# Mutating a nanobody against a fungal Sm domain

A tryptophan on a short helix marks this site on an Sm domain-containing protein from Agaricomycetes. A longer helix lies to one side of it and a beta strand to the other. The binder was a nanobody (VHH) of 119 residues.

Target sequence: MDSTAHVAPEEAFEFLKSTLRLTYRITIQDGRIFLGNFACIDKQKNMILSNTYEYRANEPKGRYVGLIMIPWRWVVKAEVQSVI

Starting nanobody: QVKLQESGGGLVQPGGSLRLSCASSVPISYWKRMGWYRQAPGKQRELVAGISSDGSPKYADSVKGRFTISRDDAKNTVFLQMNSLTTEDTAVYYCNADIDVFEQIISYWGQGTQVTVSS

A model of the two together, with the target as the first chain:
Amino acid sequence: MDSTAHVAPEEAFEFLKSTLRLTYRITIQDGRIFLGNFACIDKQKNMILSNTYEYRANEPKGRYVGLIMIPWRWVVKAEVQSVI
Amino acid sequence: QVKLQESGGGLVQPGGSLRLSCASSVPISYWKRMGWYRQAPGKQRELVAGISSDGSPKYADSVKGRFTISRDDAKNTVFLQMNSLTTEDTAVYYCNADIDVFEQIISYWGQGTQVTVSS
């Protein structure tokens, strides 16, 4: 009844913008993991990561992929580490 | 900038108590759930306690009855009261908070605070 976990679209964009430049660990629907710095997001929810490494299952080392665009609809898991 | 700040860790003797705090730079009503995980050397990170937006707590079996999670919305803080500590509770304790953004969960993690239980 009193859920406060859901935010309006404008607040969702503001939350995401507040995490700009933080390091995101993004898992997408095919299982790949991207570790990079959140550079920007557009109104169509395309997320740009910079300085990004790609990790695949069964591969111990990541691959540098640089600047990538991840459509939000592909994301299945997103993690952010807080900094002081 | 969104920030989770843990405090209250330290060294304590067996049988002692500690209170951990996790202060959020945004209202804790933003988070779908908040909680505490811990990780001892060589072990996987494990859930210790969680609290949902409606105030319902959940606990790992190993801490049930000894630990209490609570929230104070006015202080934007979640607390973990840890009583009757044993050496098995020694770990880095991480504050975690999840938010639902555009139908996906973003998990936000603090840097952790060390809890050491030793005589």
């Amino acid at each position: 009844m009193d859920s406060t976990a859901h935010v309006a679209p404008e607040e969702a964009f503001e939350f995401l913008k507040s995490t700009l430049r933080l390091t995101y660990r993004i898992t997408i629907q095919d299982g790949r993991i991207f570790l990079g710095n959140f550079a920007c997001i557009d109104k169509q929810k395309n997320m740009i990561l910079s300085n990004t490494y790609e990790y695949r299952a069964n591969e111990p080392k990541g691959r540098y992929v640089g600047l990538i665009m991840i459509p939000w609809r592909w994301v299945v898991k997103a993690e952010v580490q807080s900094v002081i | 900038q969104v920030k989770l700040q843990e405090s209250g860790g330290g060294l304590v003797q067996p049988g002692g108590s500690l209170r951990l705090s996790c202060a959020s730079s945004v209202p804790i009503s933003y988070w779908k759930r908040m909680g505490w995980y811990r990780q001892a050397p060589g072990k996987q990170r494990e859930l210790v306690a969680g609290i949902s937006s409606d105030g319902s707590p959940k606990y790992a079996d190993s801490v049930k009855g000894r630990f209490t999670i609570s929230r104070d919305d006015a202080k934007n803080t979640v607390f973990l009261q840890m009583n009757s500590l044993t050496t098995e509770d020694t770990a880095v304790y991480y504050c975690n908070a999840d938010i639902d953004v555009f139908e996906q969960i973003i998990s936000y993690w603090g840097q952790g605070t060390q809890v050491t239980v030793s005589s």

Every structure and outcome here came from a prediction model's picture of the interface, and none from a laboratory measurement. Residues are numbered sequentially along each chain, without an antibody numbering scheme.

The tryptophan is target W72. At the start, the nanobody's CDR3 loop lay against it and the helix bearing target A12, F13, F15 and L16, then ran along the target's strand, pairing with the backbone of A78 and V80. Each round mutated the best design so far, called the incumbent, and was compared with it.

## Round 1: F102->W

Binder F102, in CDR3, nestled among target P9, A12, F13, L16, K45 and W72, with a backbone hydrogen bond to W72. Tryptophan left the modelled interaction about as strong, and the incumbent stayed. The larger ring reached target I41 but gave up P9, apparently an even trade.

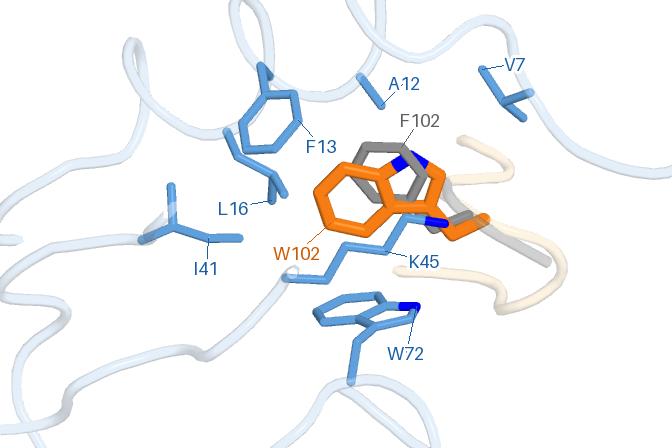
F102->W near target F13, I41 and W72, with the old side chain gray, the new one orange and target residues blue. Here and below, any dashes link polar atoms that lie close in one sampled model; the text counts only contacts that most of the models share.

## Round 2: W31->M/V101->D

Binder W31, in CDR1, had no steady target contact, whereas V101 touched target A12, F15 and L16 and hydrogen-bonded to W72 through its backbone. The pair was expected to reduce affinity sharply, and no reliable pose emerged. Burying a carboxylate among nonpolar groups is costly, making aspartate the likelier cause, though neither mutation was tried alone.

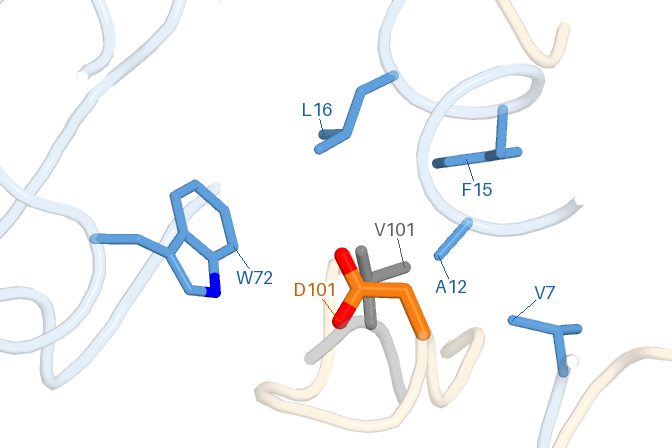
V101->D, laid onto the incumbent's pose, with target A12, F15, L16 and W72.

## Round 3: I99->T

Binder I99, in CDR3, rested against target F15. Threonine made a poorer predicted binder. It still touched F15, but binder F102 lost target P9, while binder Q1 picked up target L20 and L22. A hydroxyl may have been unwelcome beside the aromatic ring.

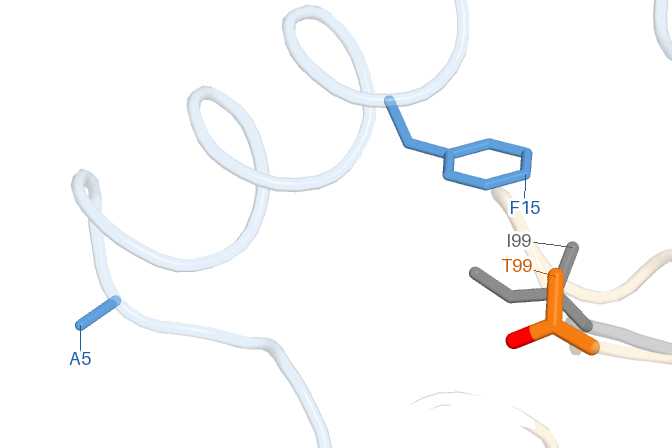
I99->T beside target A5 and F15.

## Round 4: F102->L

Leucine replaced the binder ring that lay between the target's longer helix and W72. Predicted affinity was essentially unchanged, so F102 remained. Leucine lost target P9 and F13 but held A12, L16, K45 and W72, suggesting that a sizeable nonpolar group could serve without being aromatic.

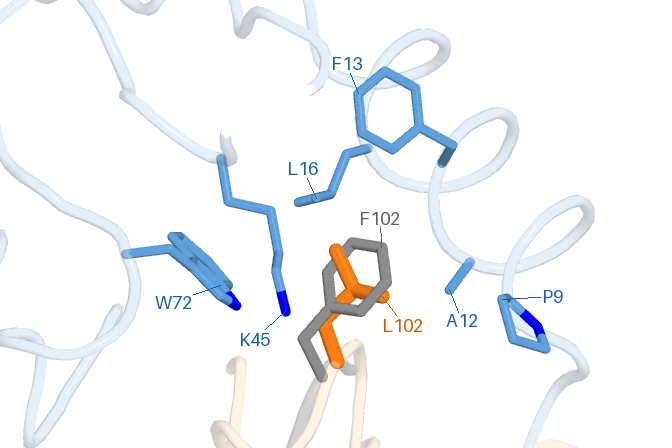
F102->L among target A12, L16, K45 and W72.

## Round 5: S107->N/Y108->S

Binder S107 paired its backbone with target A78 and V80, and Y108 leaned on V80. The double mutant was level with the incumbent by the score and was set aside. Asparagine preserved the pairing and touched target E79, while serine only grazed V80. Backbone hydrogen bonds depend little on side-chain identity, which may explain the tolerance.

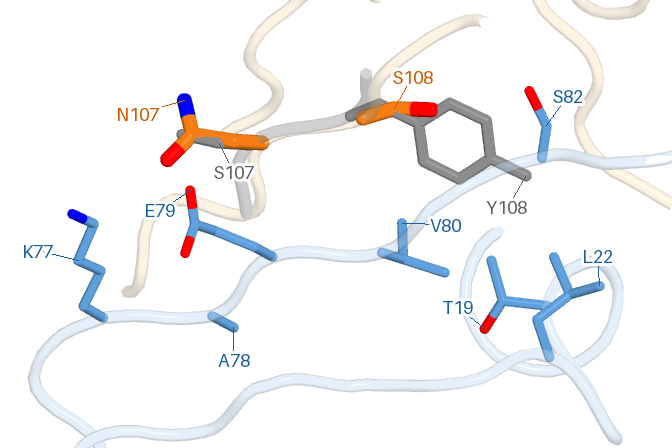
S107->N/Y108->S along target A78, E79 and V80.

## Round 6: I99->L/I105->T

Binder I99 contacted target F15, while I105 merely brushed A78. The variant was expected to bind about as well, and the incumbent held. Leucine kept F15 and added target V7, and threonine stayed at the margin. Position 99 remained nonpolar, and the new hydroxyl at 105 probably had little to disturb.

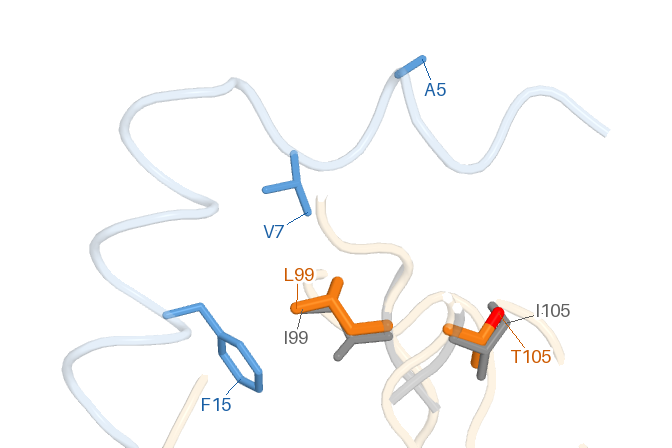
I99->L/I105->T, with target A5, V7 and F15.

## Round 7: I106->Y

Binder I106, in CDR3, sat against target F15 and W72. With tyrosine, the modelled interaction got weaker. The ring met target L16, Y24, M47 and A78 instead, and binder V101 and F102 both lost their backbone hydrogen bonds to W72. Its bulk probably pushed the loop out of position.

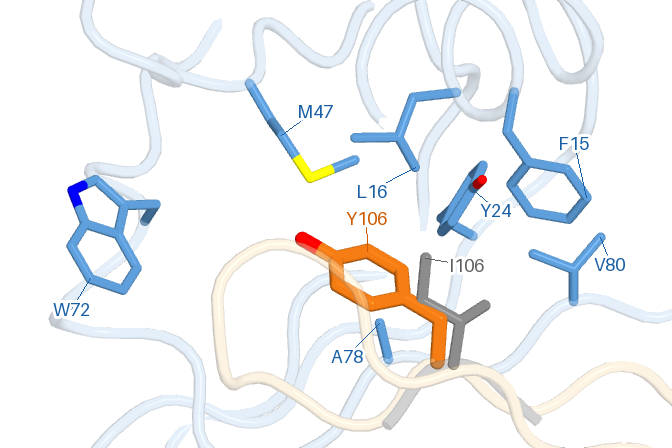
I106->Y among target L16, Y24, M47, W72 and A78.

## Round 8: I99->A

Alanine shortened the binder side chain that met target F15. The result was neither a better nor a poorer predicted binder, and I99 was retained. Even alanine reached F15. Alongside the leucine and threonine variants, this suggested that polarity mattered more than size here.

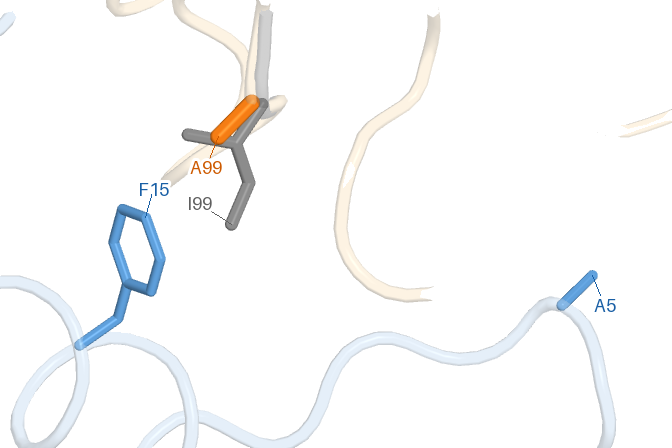
I99->A next to target A5 and F15.

## Round 9: F102->G/I106->D

Both binder residues touched target W72, with F102 also meeting F13 and L16, and I106 meeting F15. This variant was expected to be a far weaker binder, and the model could not place it with confidence. Removing a ring and introducing a charge probably undid the nonpolar core, but their separate effects were unknown.

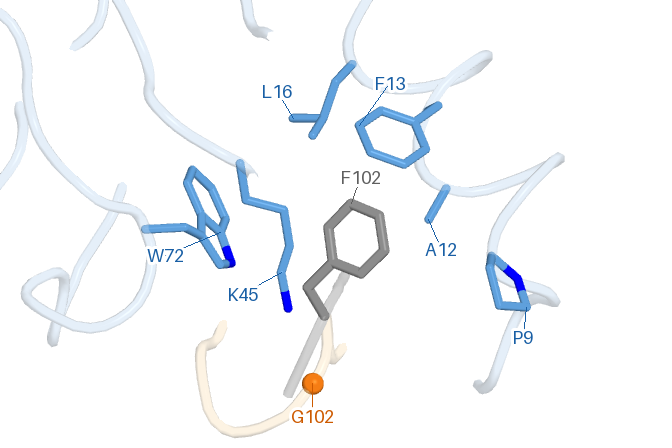
F102->G, laid onto the incumbent's pose, with target F13, L16 and W72.

## Round 10: Q104->V

Binder Q104, in CDR3, lay on target W72 and hydrogen-bonded to the backbone of V75. Valine was expected to enhance affinity, and this design became the incumbent. It gave up that bond but packed against target W72, V75 and K77, and binder I105 gained backbone pairing with target A78. Valine is compact and favors extended backbones, so it may have helped CDR3 settle against the strand.

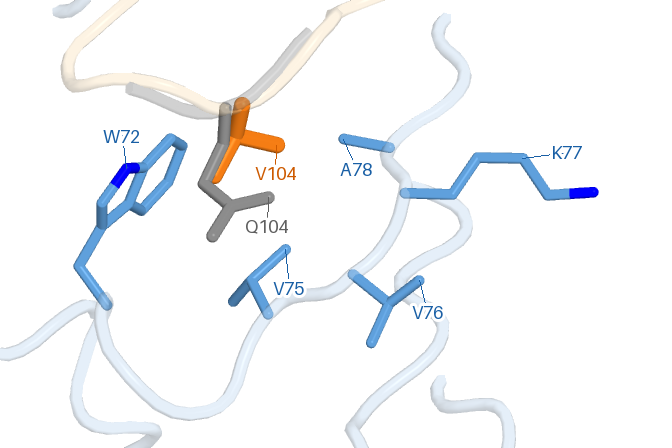
Q104->V beside target W72, V75 and K77.

## Round 11: I105->M

Binder I105 now engaged target A78 through its backbone. Methionine made no clear difference to predicted affinity and was not kept. The pairing survived, consistent with a side chain that contributed little to the interface.

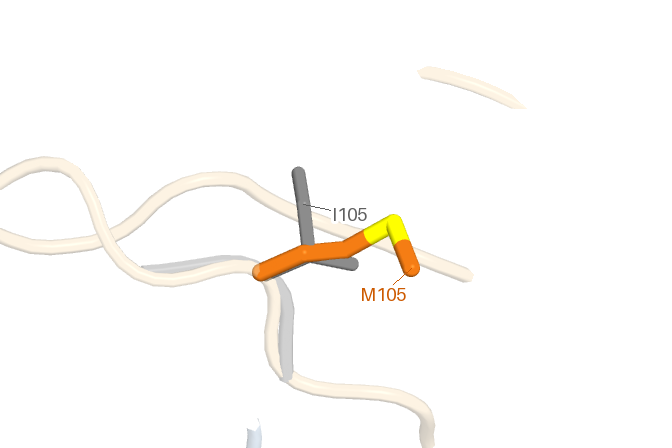
I105->M, with no target residue near enough to be drawn.

## Round 12: S107->Q

Binder S107 still formed backbone hydrogen bonds with target A78 and V80. With glutamine the modelled interaction held steady, leaving the incumbent in place. Those bonds persisted, as they had with asparagine, so this position also seemed to work mainly through its backbone.

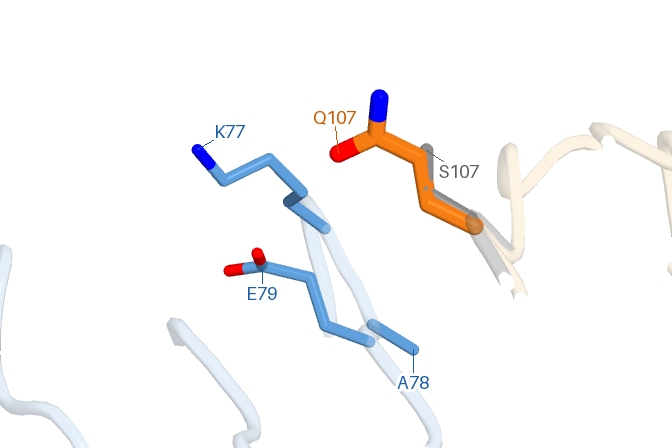
S107->Q alongside target K77, A78 and E79.

## Round 13: I99->L/F102->K

Binder I99 touched target F15, and F102 occupied the pocket lined by A12, F13, L16, K45 and W72. Together, the mutations were inferior by the score. Leucine kept F15, but lysine touched only F13 and W72 and lost the backbone bond. Since L99 had been tolerated in round 6, the likelier problem was a positive charge in a largely nonpolar pocket beside target K45.

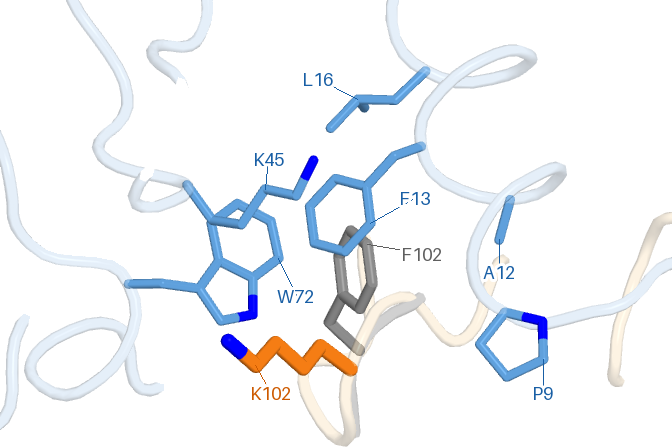
F102->K near target F13, K45 and W72.

## Round 14: F102->W

Tryptophan again replaced the binder phenylalanine between target F13, L16 and W72, this time with V104 present. It gave a better predicted binder and was carried forward. The ring exchanged target P9 for I41, and binder V101 gained packing on W72. Both changes had also appeared in round 1, so the contacts did not explain the different outcome. Perhaps V104 held the loop in a way that suited the larger ring.

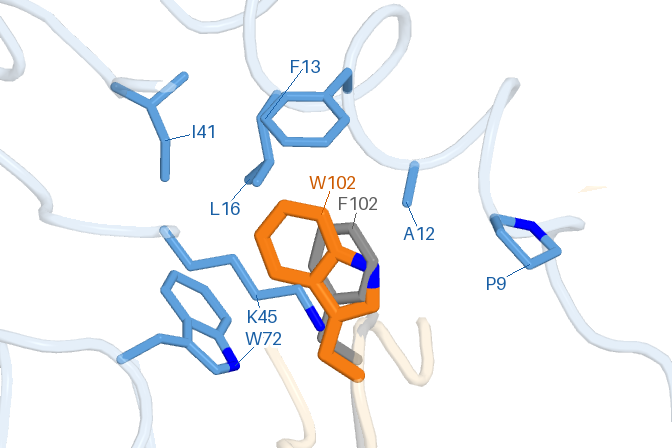
F102->W amid target F13, L16, I41 and W72.

## Round 15: I106->W

In this incumbent, binder I106 lay against target W72 and A78. The modelled interaction became much weaker with tryptophan. Like tyrosine, it reached target L16, Y24 and M47. Binder V101 lost its backbone bond to W72, and V104 came away from target V75 and K77. Again, a large ring appeared to gain contacts at its neighbors' expense.

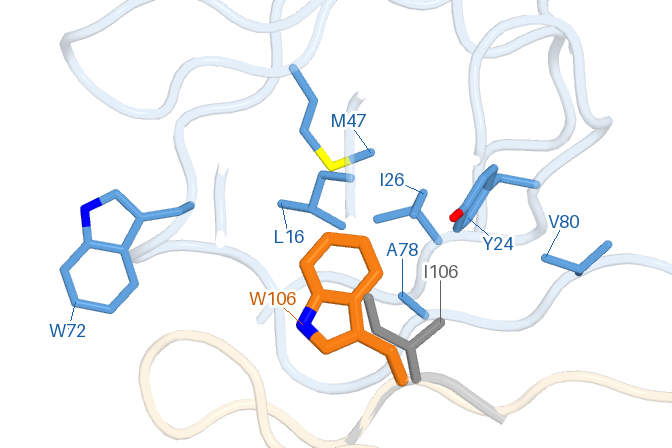
I106->W among target L16, Y24, M47 and A78.

## Round 16: D54->W/I106->A

Binder D54, in CDR2, made no lasting target contact, while I106 touched target W72 and A78. A much poorer predicted binder resulted. Tryptophan hydrogen-bonded to the backbone of target S3, and alanine lost W72 and scarcely reached A78. A cavity at 106 was a plausible cause, although the bulky CDR2 mutation could have contributed.

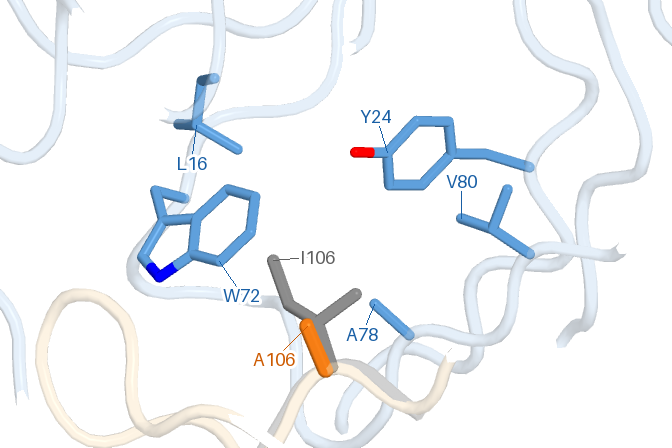
I106->A near target W72 and A78.

## Round 17: W102->F/V104->N

Binder W102 reached target F13, L16, I41 and W72, and V104 covered W72, V75 and K77. The combination was far inferior by the score. Phenylalanine resumed its earlier contacts, while asparagine lost K77 and hydrogen-bonded to the V75 backbone, as glutamine had. Binder V2 also lost target F15, S18 and T19. Reverting 102 alone would only have restored the round 10 design, so the polar residue at 104 probably deepened the loss.

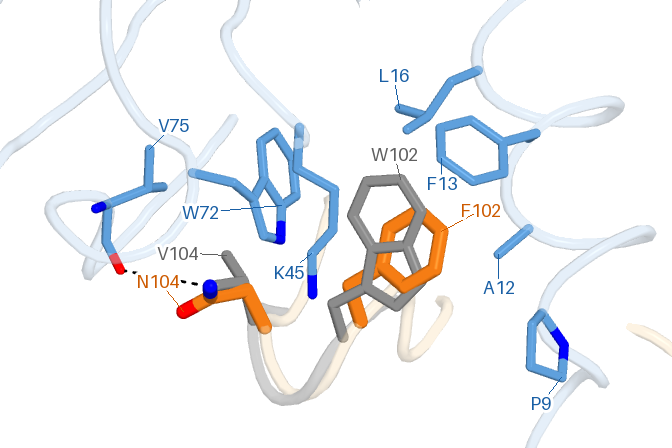
W102->F/V104->N, with target F13, L16, W72 and V75.

## Round 18: D54->L/Y108->F

Binder D54 had no steady partner, and Y108 rested on target V80. This variant was expected to be a stronger binder and took over as incumbent. Leucine touched target S3, phenylalanine contacted F15 and T19 as well as V80, and binder W109 gained a backbone hydrogen bond to target S82. Losing the hydroxyl may have let the ring settle between helix and strand, but neither mutation could be credited alone.

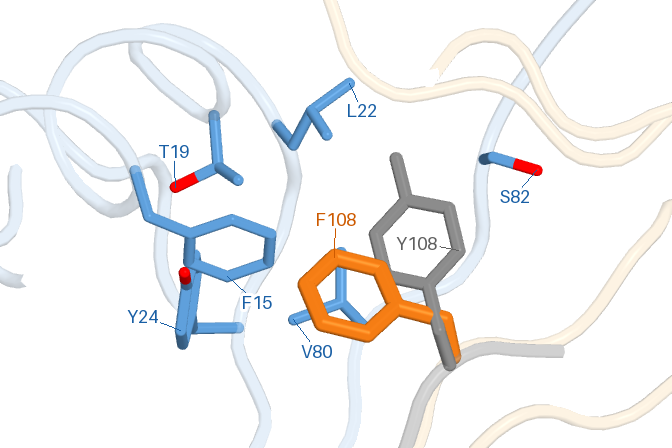
Y108->F among target F15, T19 and V80.

## The resulting design

The round 18 design was the best overall, carrying D54->L/F102->W/Q104->V/Y108->F. It had a confidently modelled interface and was expected to be a far stronger binder than the start.

Final nanobody: QVKLQESGGGLVQPGGSLRLSCASSVPISYWKRMGWYRQAPGKQRELVAGISSLGSPKYADSVKGRFTISRDDAKNTVFLQMNSLTTEDTAVYYCNADIDVWEVIISFWGQGTQVTVSS

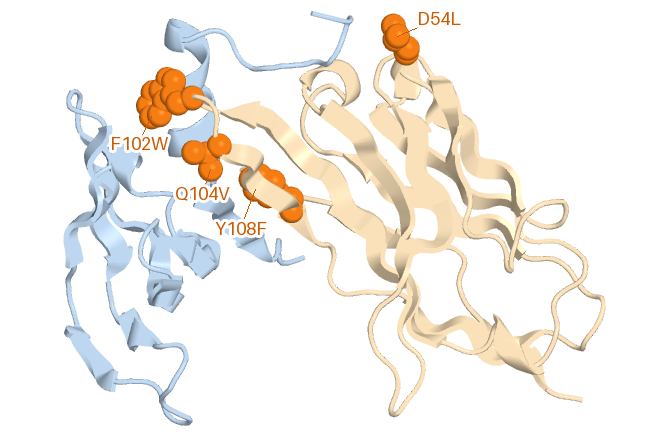
The whole final complex, with the target pale blue, the binder pale orange and side chains that differ from the start as orange spheres.

## What this target wants from a binder

The predictions favored nonpolar CDR3 side chains around target W72, F15 and L16. Binder 102 suited a large hydrophobe, with tryptophan preferred once valine occupied 104. At 104, valine was favored over polar amides despite their hydrogen bond. Valine at 101 and isoleucine at 106 were worth preserving, while 99 accepted nonpolar residues of different sizes.

Along the target's strand from A78 to S82, the favored designs paired backbones through binder 105, 107 and framework W109, with latitude in the side chains at 105 and 107. Phenylalanine at 108 and leucine at 54 were favored as a pair, although 108 had also tolerated serine.

The predictions argued against large rings at binder 106 and threonine at 99. Variants with a charge at 101, 102 or 106, glycine at 102 or alanine at 106 also fared poorly, though each carried a second mutation. Extra contacts were best avoided when they cost the loop its backbone hydrogen bonds to target W72.